Side-chain changes in a minibinder against holo-[acyl-carrier-protein] synthase

The target was holo-[acyl-carrier-protein] synthase from Nitrosomonas europaea.

Target sequence: MIYGIGTDLVDPARIASSLERYGEQFARRVLADSEWPDYLEHIKPALFLAKRFAAKEAFSKATGTGLRAPVMFGNMAVQHDSQGKPYFEFQQELAEWIGQRGITRHHLSISDELTMVSAFVVLEK

Starting binder sequence: QIKTFYETLERIKTAERDEAFRFLLRMDAIVKKGIREYGSKDSEAQRLDSIAEHIFTQFFIKGVPLSEIDLDNF

Backbone model:
Amino acid sequence: MIYGIGTDLVDPARIASSLERYGEQFARRVLADSEWPDYLEHIKPALFLAKRFAAKEAFSKATGTGLRAPVMFGNMAVQHDSQGKPYFEFQQELAEWIGQRGITRHHLSISDELTMVSAFVVLEK
Amino acid sequence: QIKTFYETLERIKTAERDEAFRFLLRMDAIVKKGIREYGSKDSEAQRLDSIAEHIFTQFFIKGVPLSEIDLDNF
Repeated sequence: MIYGIGTDLVDPARIASSLERYGEQFARRVLADSEWPDYLEHIKPALFLAKRFAAKEAFSKATGTGLRAPVMFGNMAVQHDSQGKPYFEFQQELAEWIGQRGITRHHLSISDELTMVSAFVVLEK
Repeated sequence: QIKTFYETLERIKTAERDEAFRFLLRMDAIVKKGIREYGSKDSEAQRLDSIAEHIFTQFFIKGVPLSEIDLDNF
């Protein structure tokens, strides 16, 4: 059964402006610690951040709570499987919170086109 | 420090962009200091984190003017 769905749209140029002005401190607010090495190696840092922001915001909408502790940017990381499909890894506090709500599986899709990134999350119960 | 944070929260709606970003950094520091001193993130620290995350997403990423961000339900 579906617990919830969420979607988000992000303009990477808005991310680029904030990244240019605030640098590492801005990026650190979007990323979990485990995402940081991949961020540092990425050739398009604003696009990297926009994809993570969109995914995490879509997740927060799918839970129905929005970004409220423990549903926070730093408590979830976007990873990719061997086929390149994105998925979330959750820090322990958030993983426990998800389980308490009966959420058993999640699905994440991320797309980008020119000036827009979209993310879509489905949560199963 | 938590009381001082709430007293300044209303002023964020008229803050300039750099002032708002420094405010978010100060919120983060207050929460971290509370965890170090008391060993856990209580419900008040969770509320502060949630408010900070909301301002970050709405203003710095979504471009919603600070005066238009709804802070009443945290």

None of these binders was made or assayed, and all structures and outcomes are computed predictions.

1. The first step was R17E+Q46N+A52V. Binder Arg17 had rested on target Tyr22 near the like charge of Arg21, while Gln46 touched target Ala69 and the Ala52 backbone hydrogen-bonded to target Arg29. In silico, affinity declined relative to the starting design, which was kept. The binder adopted a different pose, with Glu17 paired with target Arg29, Asn46 lacking a steady partner and Val52 grazing target Tyr22. The new charge pair may have favored this shift, but no change was isolated.

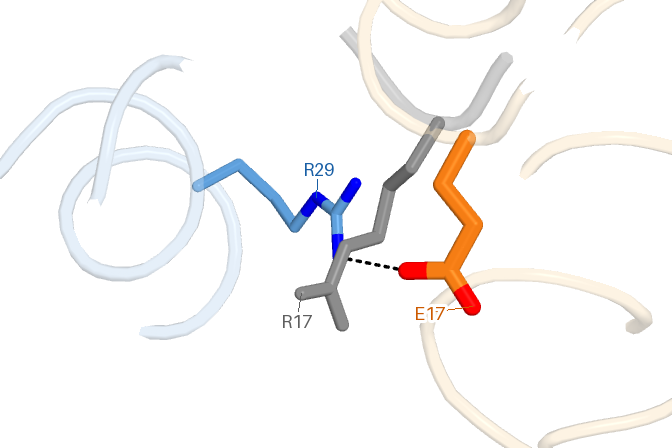
R17E near target Arg29, with the old binder laid onto the new pose, the old side chain in gray, the new in orange and target residues in blue. Here and below, any dashes link polar atoms that lie close in one sampled model; the text counts only contacts that most of the models share.

2. D49A+F56L+K62R altered three binder contacts. Asp49 had touched target Met72; Phe56 had nestled among target Phe26, Arg29, Val30 and Phe73; and Lys62 had met target Asp8, Leu9 and Phe53. The predicted interaction was far weaker than that of the best design so far. The binder could not be placed reliably, and loss of the well-enclosed Phe56 ring was one plausible cause.

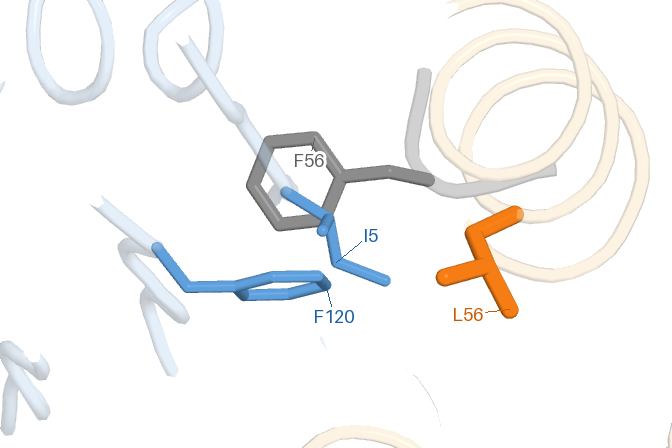
F56L with target Ile5 and Phe120, the old binder superimposed on the new pose.

3. F21V replaced a ring on the binder's second helix that had lain against target Tyr22, Gln25 and Phe26. Modelled binding was far worse than that of the best design so far. No dependable pose emerged. Valine is hydrophobic but short, which suggested that this aromatic patch required the reach and broad face of a ring.

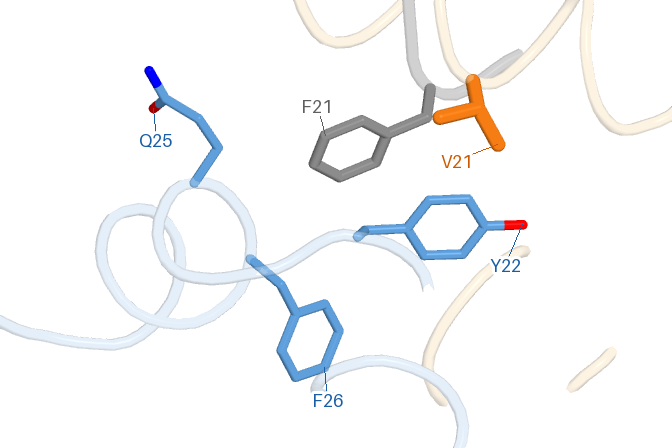
F21V beside target Tyr22, Gln25 and Phe26.

4. D18F+F21E+E53Y+F56Y changed binder Phe21 and Phe56 along with two acids. Asp18 had bonded to target Arg21 and Tyr22. Glu53 had formed a salt bridge with target Arg29 and a hydrogen bond to the backbone of target Phe73, amid hydrophobic neighbors. The variant was predicted to be a far poorer binder than the best design so far. Its placement was uncertain. Putting a charge on the aromatic patch probably hurt, though any of the changes could have contributed.

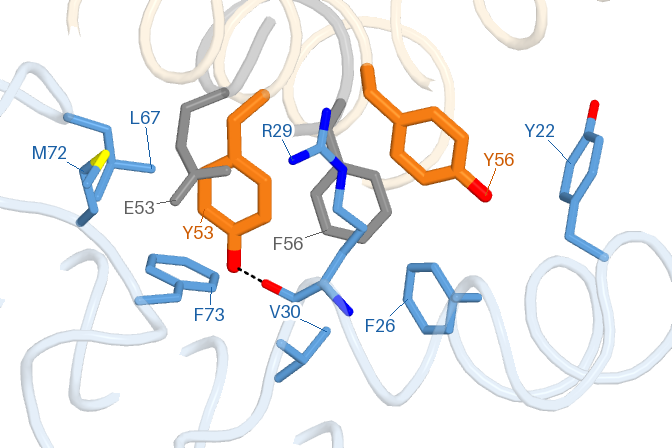
E53Y+F56Y among target Tyr22, Phe26, Arg29, Val30, Leu67, Met72 and Phe73.

5. R17F removed the binder's positive charge beside target Arg21 and Tyr22. Binding was expected to be weaker than with the best design so far. Phe17 lay against both residues, but binder Ile61 lost contact with target Ile15 and Phe26. Any relief of repulsion may have been outweighed by poorer packing elsewhere.

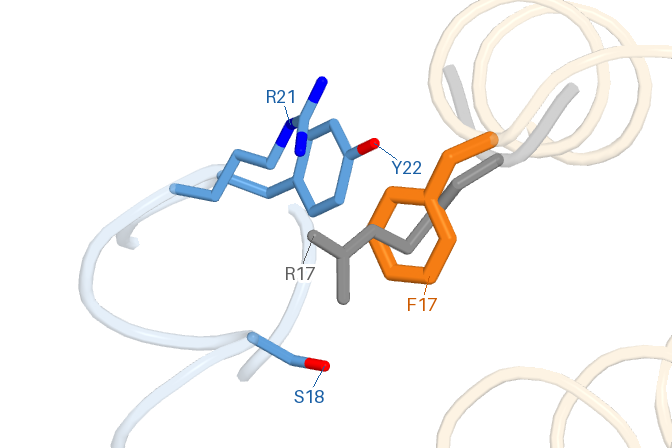
R17F beside target Ser18, Arg21 and Tyr22.

6. A52W+F56I+K62D changed the binder's alanine beside target Arg29, its ring between target Phe26 and Phe73, and its lysine paired with target Asp8. Computed affinity fell far below that of the best design so far. No trustworthy pose was found. Losing the ring and presenting an acid to target Asp8 were both likely liabilities.

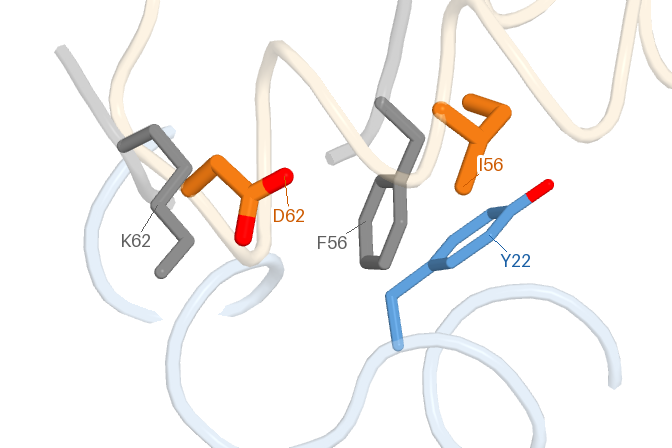
F56I+K62D with target Tyr22, the old binder laid onto the new pose.

7. F74Q replaced the binder's terminal ring, which had leaned on target Arg68. The modelled interaction was weaker than that of the best design so far. Gln74 scarcely reached the arginine, and binder Ser50 also stopped packing against it. Aromatic faces associate well with arginine, so the ring probably helped secure this target loop.

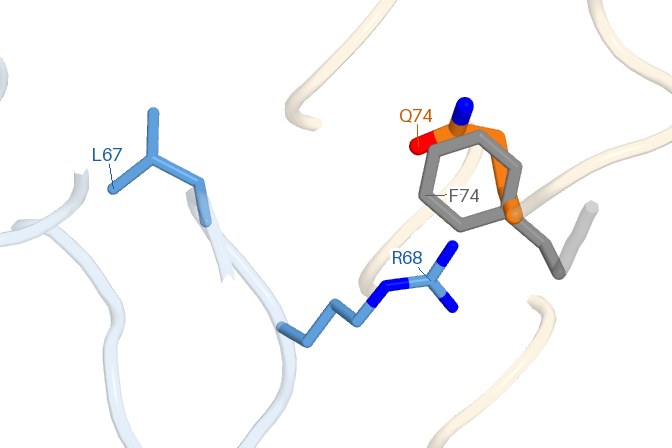
F74Q beside target Leu67 and Arg68.

8. L24Y+A52W+G63D involved lightly engaged binder positions. Leu24 and the Ala52 backbone had met target Arg29, and Gly63 had brushed target Arg14. Predicted binding was on par with that of the best design so far, and the changes were not kept. Tyr24 hydrogen-bonded to target Arg29, which Trp52 only grazed, and Asp63 paired with target Arg14. Lost packing by binder Glu53 and Thr57 may have offset these additions.

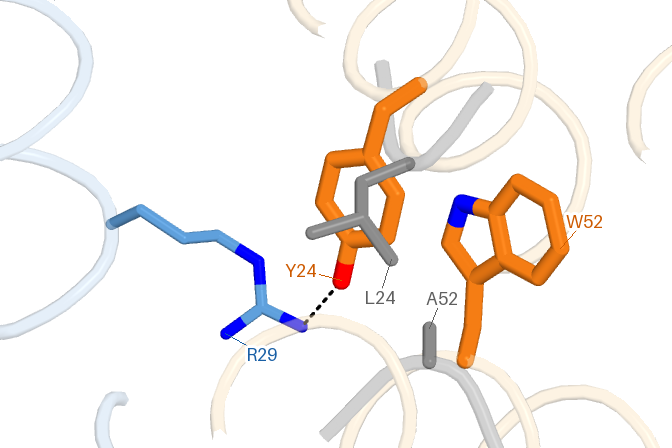
L24Y+A52W around target Arg29.

9. D49F+A52D+T57Y lay along the binder's third helix, where Asp49 had touched target Met72, Ala52 target Arg29, and Thr57 target Phe53 and Leu67. The changes were predicted to leave a far poorer binder than the best design so far. Yet each found partners: Phe49 spread over the target loop from Leu67 to Met72, Asp52 paired with target Arg29, and Tyr57 hydrogen-bonded to target Asp8. The added bulk may have disturbed the fit, since existing contacts with target Phe26 and Ala69 disappeared.

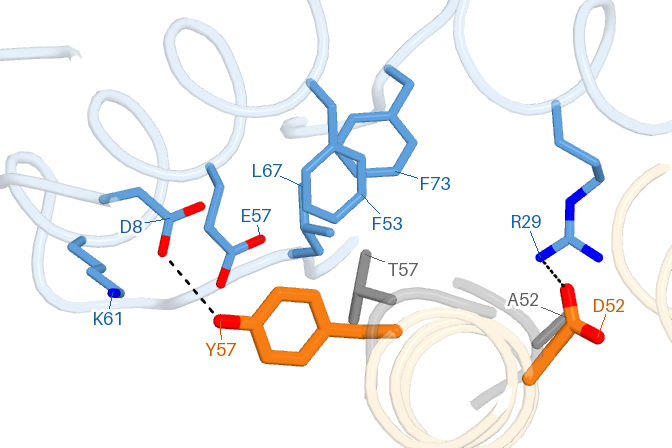
A52D+T57Y with target residues including Asp8, Arg29, Phe53 and Glu57.

10. In D28W+F56Q+I61F, the binder residues replaced were Asp28, paired with target Arg29; Phe56, in its largely hydrophobic pocket; and Ile61, against target Ile15, Phe26 and Phe53. There was reason to expect far weaker binding than with the best design so far. The model gave no reliable arrangement. A polar amide in place of Phe56 was a likely, though unisolated, cause.

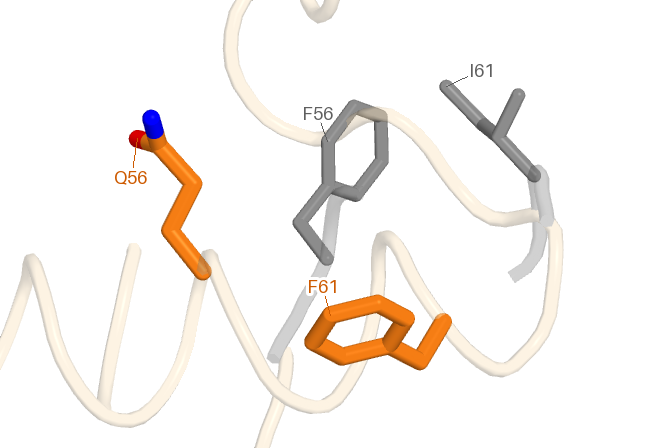
F56Q+I61F with the old binder laid onto the new pose and no target residues drawn.

11. K62R was next made alone. Binder Lys62 had formed a salt bridge with target Asp8, hydrogen-bonded to the target's Leu9 backbone and touched its Phe53. In silico, affinity improved over the best design so far, and the change was carried forward. Arg62 bridged both Asp8 and Glu57 of the target, stayed against Phe53 and bonded through its backbone to target Arg14. Its broad guanidinium group probably served two acids better than lysine's single amine could.

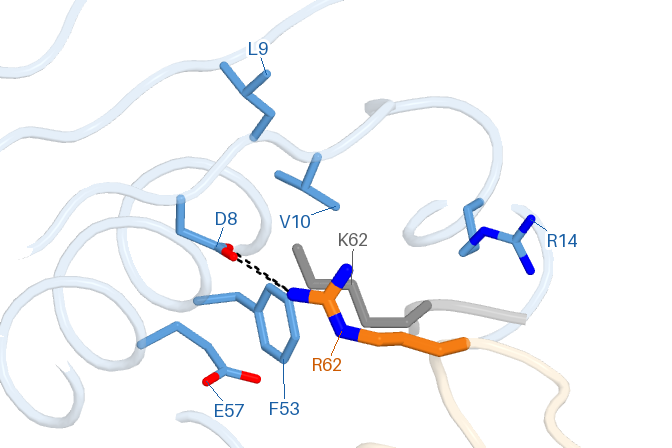
K62R among target Asp8, Leu9, Val10, Arg14, Phe53 and Glu57.

12. D49F put a ring where binder Asp49 had touched target Met72. The predicted interaction was weaker than that of the best design so far, now the K62R variant. Phe49 additionally reached target Leu67 and Arg68, but binder Gln46 and Ser50 lost their hold on target Ala69. The same losses had occurred in step 9, suggesting that the ring displaced its neighbors from this loop.

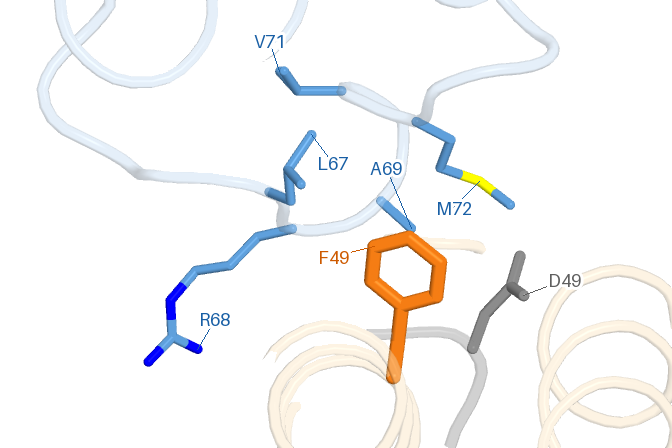
D49F beside target Leu67, Arg68, Ala69, Val71 and Met72.

13. K41R+H54F+T57V followed. Binder Lys41 had hardly reached target Glu93 and Glu96, His54 had no steady partner, and Thr57 had come to rest on target Phe53 and Phe73. Modelled binding was slightly better than that of the best design so far, and all three changes were kept. Arg41 formed a salt bridge with target Glu96, Val57 retained both aromatic contacts, and Phe54 remained unengaged. Either the new charge pair or a less polar side chain against the rings could have helped.

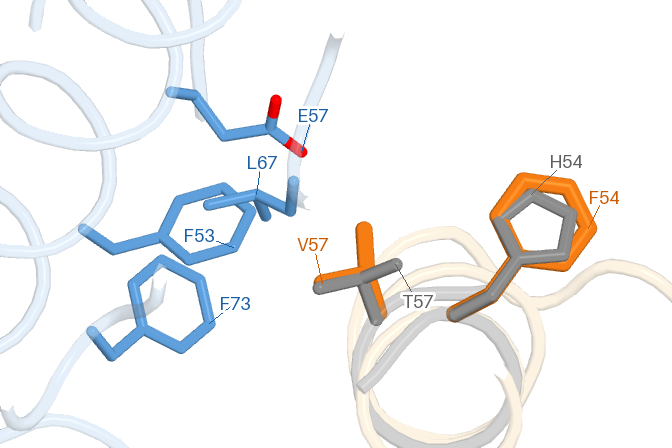
H54F+T57V with target Phe53, Glu57, Leu67 and Phe73.

14. D28F+A45V+L71V replaced the binder's Asp28, a salt-bridge partner of target Arg29, and two residues without steady target contacts. Predicted binding was essentially unchanged from the best design so far, which was retained. Phe28 lay against the arginine, while both valines stayed out of the interface. Contact between ring and cation may have compensated for the lost salt bridge.

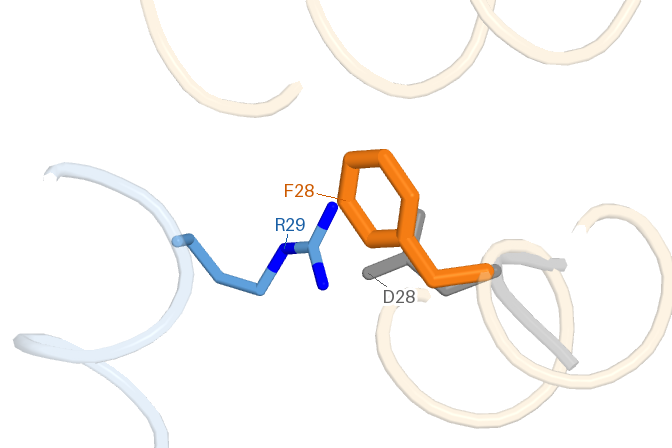
D28F beside target Arg29.

15. D28F+Q46R+E53Q removed both binder acids paired with target Arg29 and replaced Gln46, which had touched target Ala69 and hydrogen-bonded to target Glu93. Binding was expected to be far weaker than with the best design so far. The binder could not be positioned with confidence. Because D28F had been tolerated in step 14, a plausible explanation was that neutralizing Glu53 as well left the arginine without a countercharge.

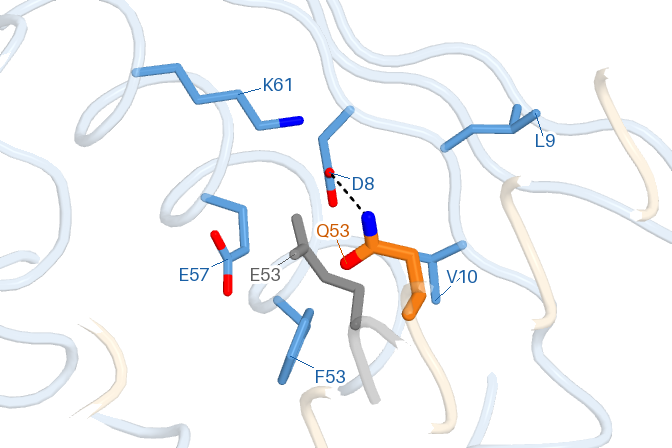
E53Q with target Asp8, Leu9, Val10, Phe53, Glu57 and Lys61, the old binder superimposed on the new pose.

16. D49A shortened the binder side chain lying against target Met72. Computed affinity was on par with the best design so far, and the change was not adopted. Ala49 preserved the methionine contact, suggesting that modest packing sufficed here and the carboxylate contributed little.

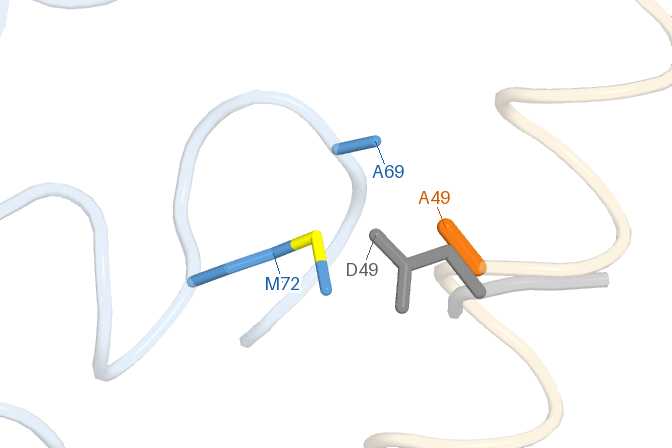
D49A beside target Ala69 and Met72.

17. R17Q+E53M+F56V replaced binder Arg17, by then hydrogen-bonded to target Ser18 and Tyr22, together with Glu53 and Phe56, both adjoining target Arg29 and Phe73. The modelled interaction was far weaker than that of the best design so far. Gln17 only brushed target Arg21, Met53 kept some packing without the salt bridge, and Val56 reached just Tyr22 and Phe26 of the target. The missing charge and underfilled pocket were the likely costs.

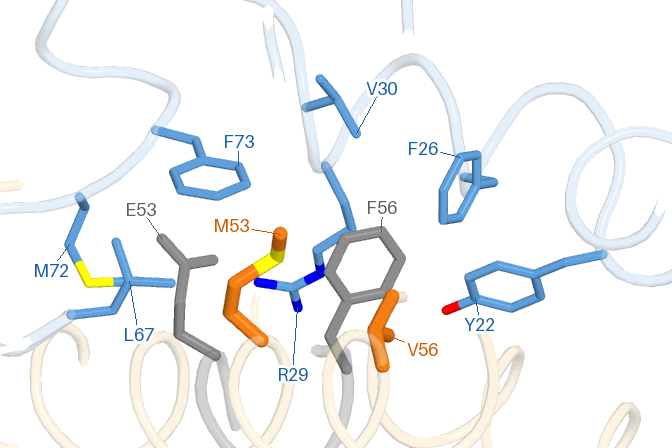
E53M+F56V among target Tyr22, Phe26, Arg29, Val30, Leu67, Met72 and Phe73.

18. Q1D+R17P+D28F+Q46R changed the binder's unengaged Gln1, its Arg17 beside target Ser18 and Tyr22, its Asp28 at target Arg29, and its Gln46 at target Ala69 and Glu93. Predicted binding was slightly better than that of the best design so far, and the set was kept. Asp1 stayed free, Pro17 met target Arg21, and Phe28 rested on target Arg29. Arg46 still touched target Ala69 and formed a salt bridge with target Glu93, a possible but unisolated source of the gain. The tolerance of D28F+Q46R here further implicated E53Q in step 15.

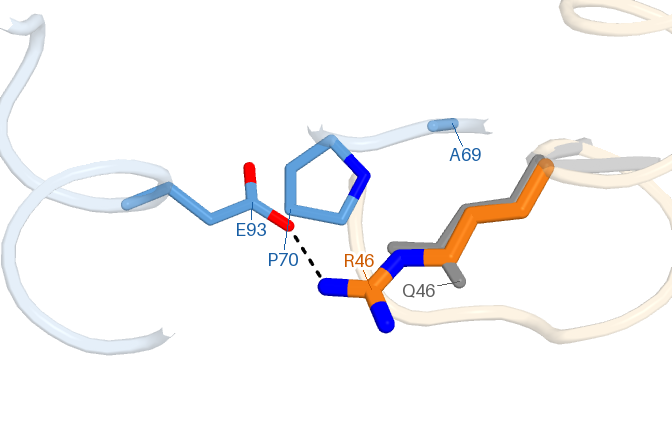
Q46R beside target Ala69, Pro70 and Glu93.

The best design overall carried Q1D+R17P+D28F+K41R+Q46R+H54F+T57V+K62R, accumulated in steps 11, 13 and 18. It was predicted to bind far better than the starting design, with a confidently modelled interface.

Final binder sequence: DIKTFYETLERIKTAEPDEAFRFLLRMFAIVKKGIREYGSRDSEARRLDSIAEFIFVQFFIRGVPLSEIDLDNF

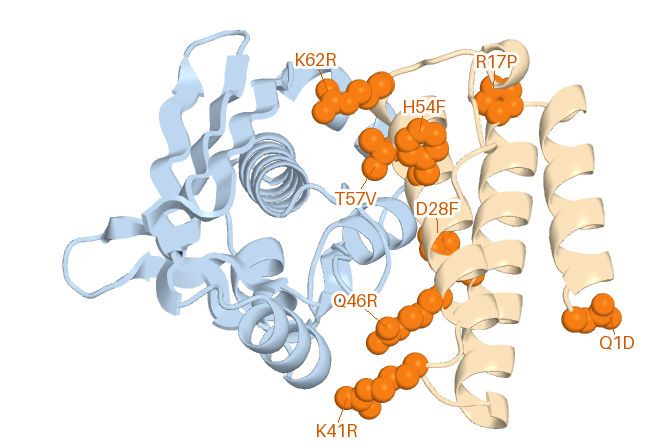
The final complex, with the target in pale blue, the binder in pale orange and side chains that differ from the start as orange spheres.

For this target, the predictions favored an aromatic center supported by matched charges. Binder Phe21 covered target Tyr22 and Phe26, binder Phe56 filled the pocket between target Phe26, Val30 and Phe73, and binder Val57, Phe60 and Ile61 extended the hydrophobic surface. Removing the ring at binder position 21 or 74 was enough to weaken predicted binding. Every variant lacking Phe56 or Glu53 fared far worse, although neither was changed alone. The favored charges were glutamate at 53 facing target Arg29 and arginine at 62 facing target Asp8 and Glu57, the latter being the only gain traced to a single change. Arginines at 41 and 46, facing target Glu96 and Glu93, accompanied smaller gains.

The predictions tolerated aspartate or phenylalanine at binder position 28, and aspartate or alanine at 49. They argued against a phenylalanine at 17 or 49, against shrinking the central rings, and against leaving target Arg29 without an acidic partner. Extra contacts brought no predicted benefit in several steps where established ones were lost in exchange.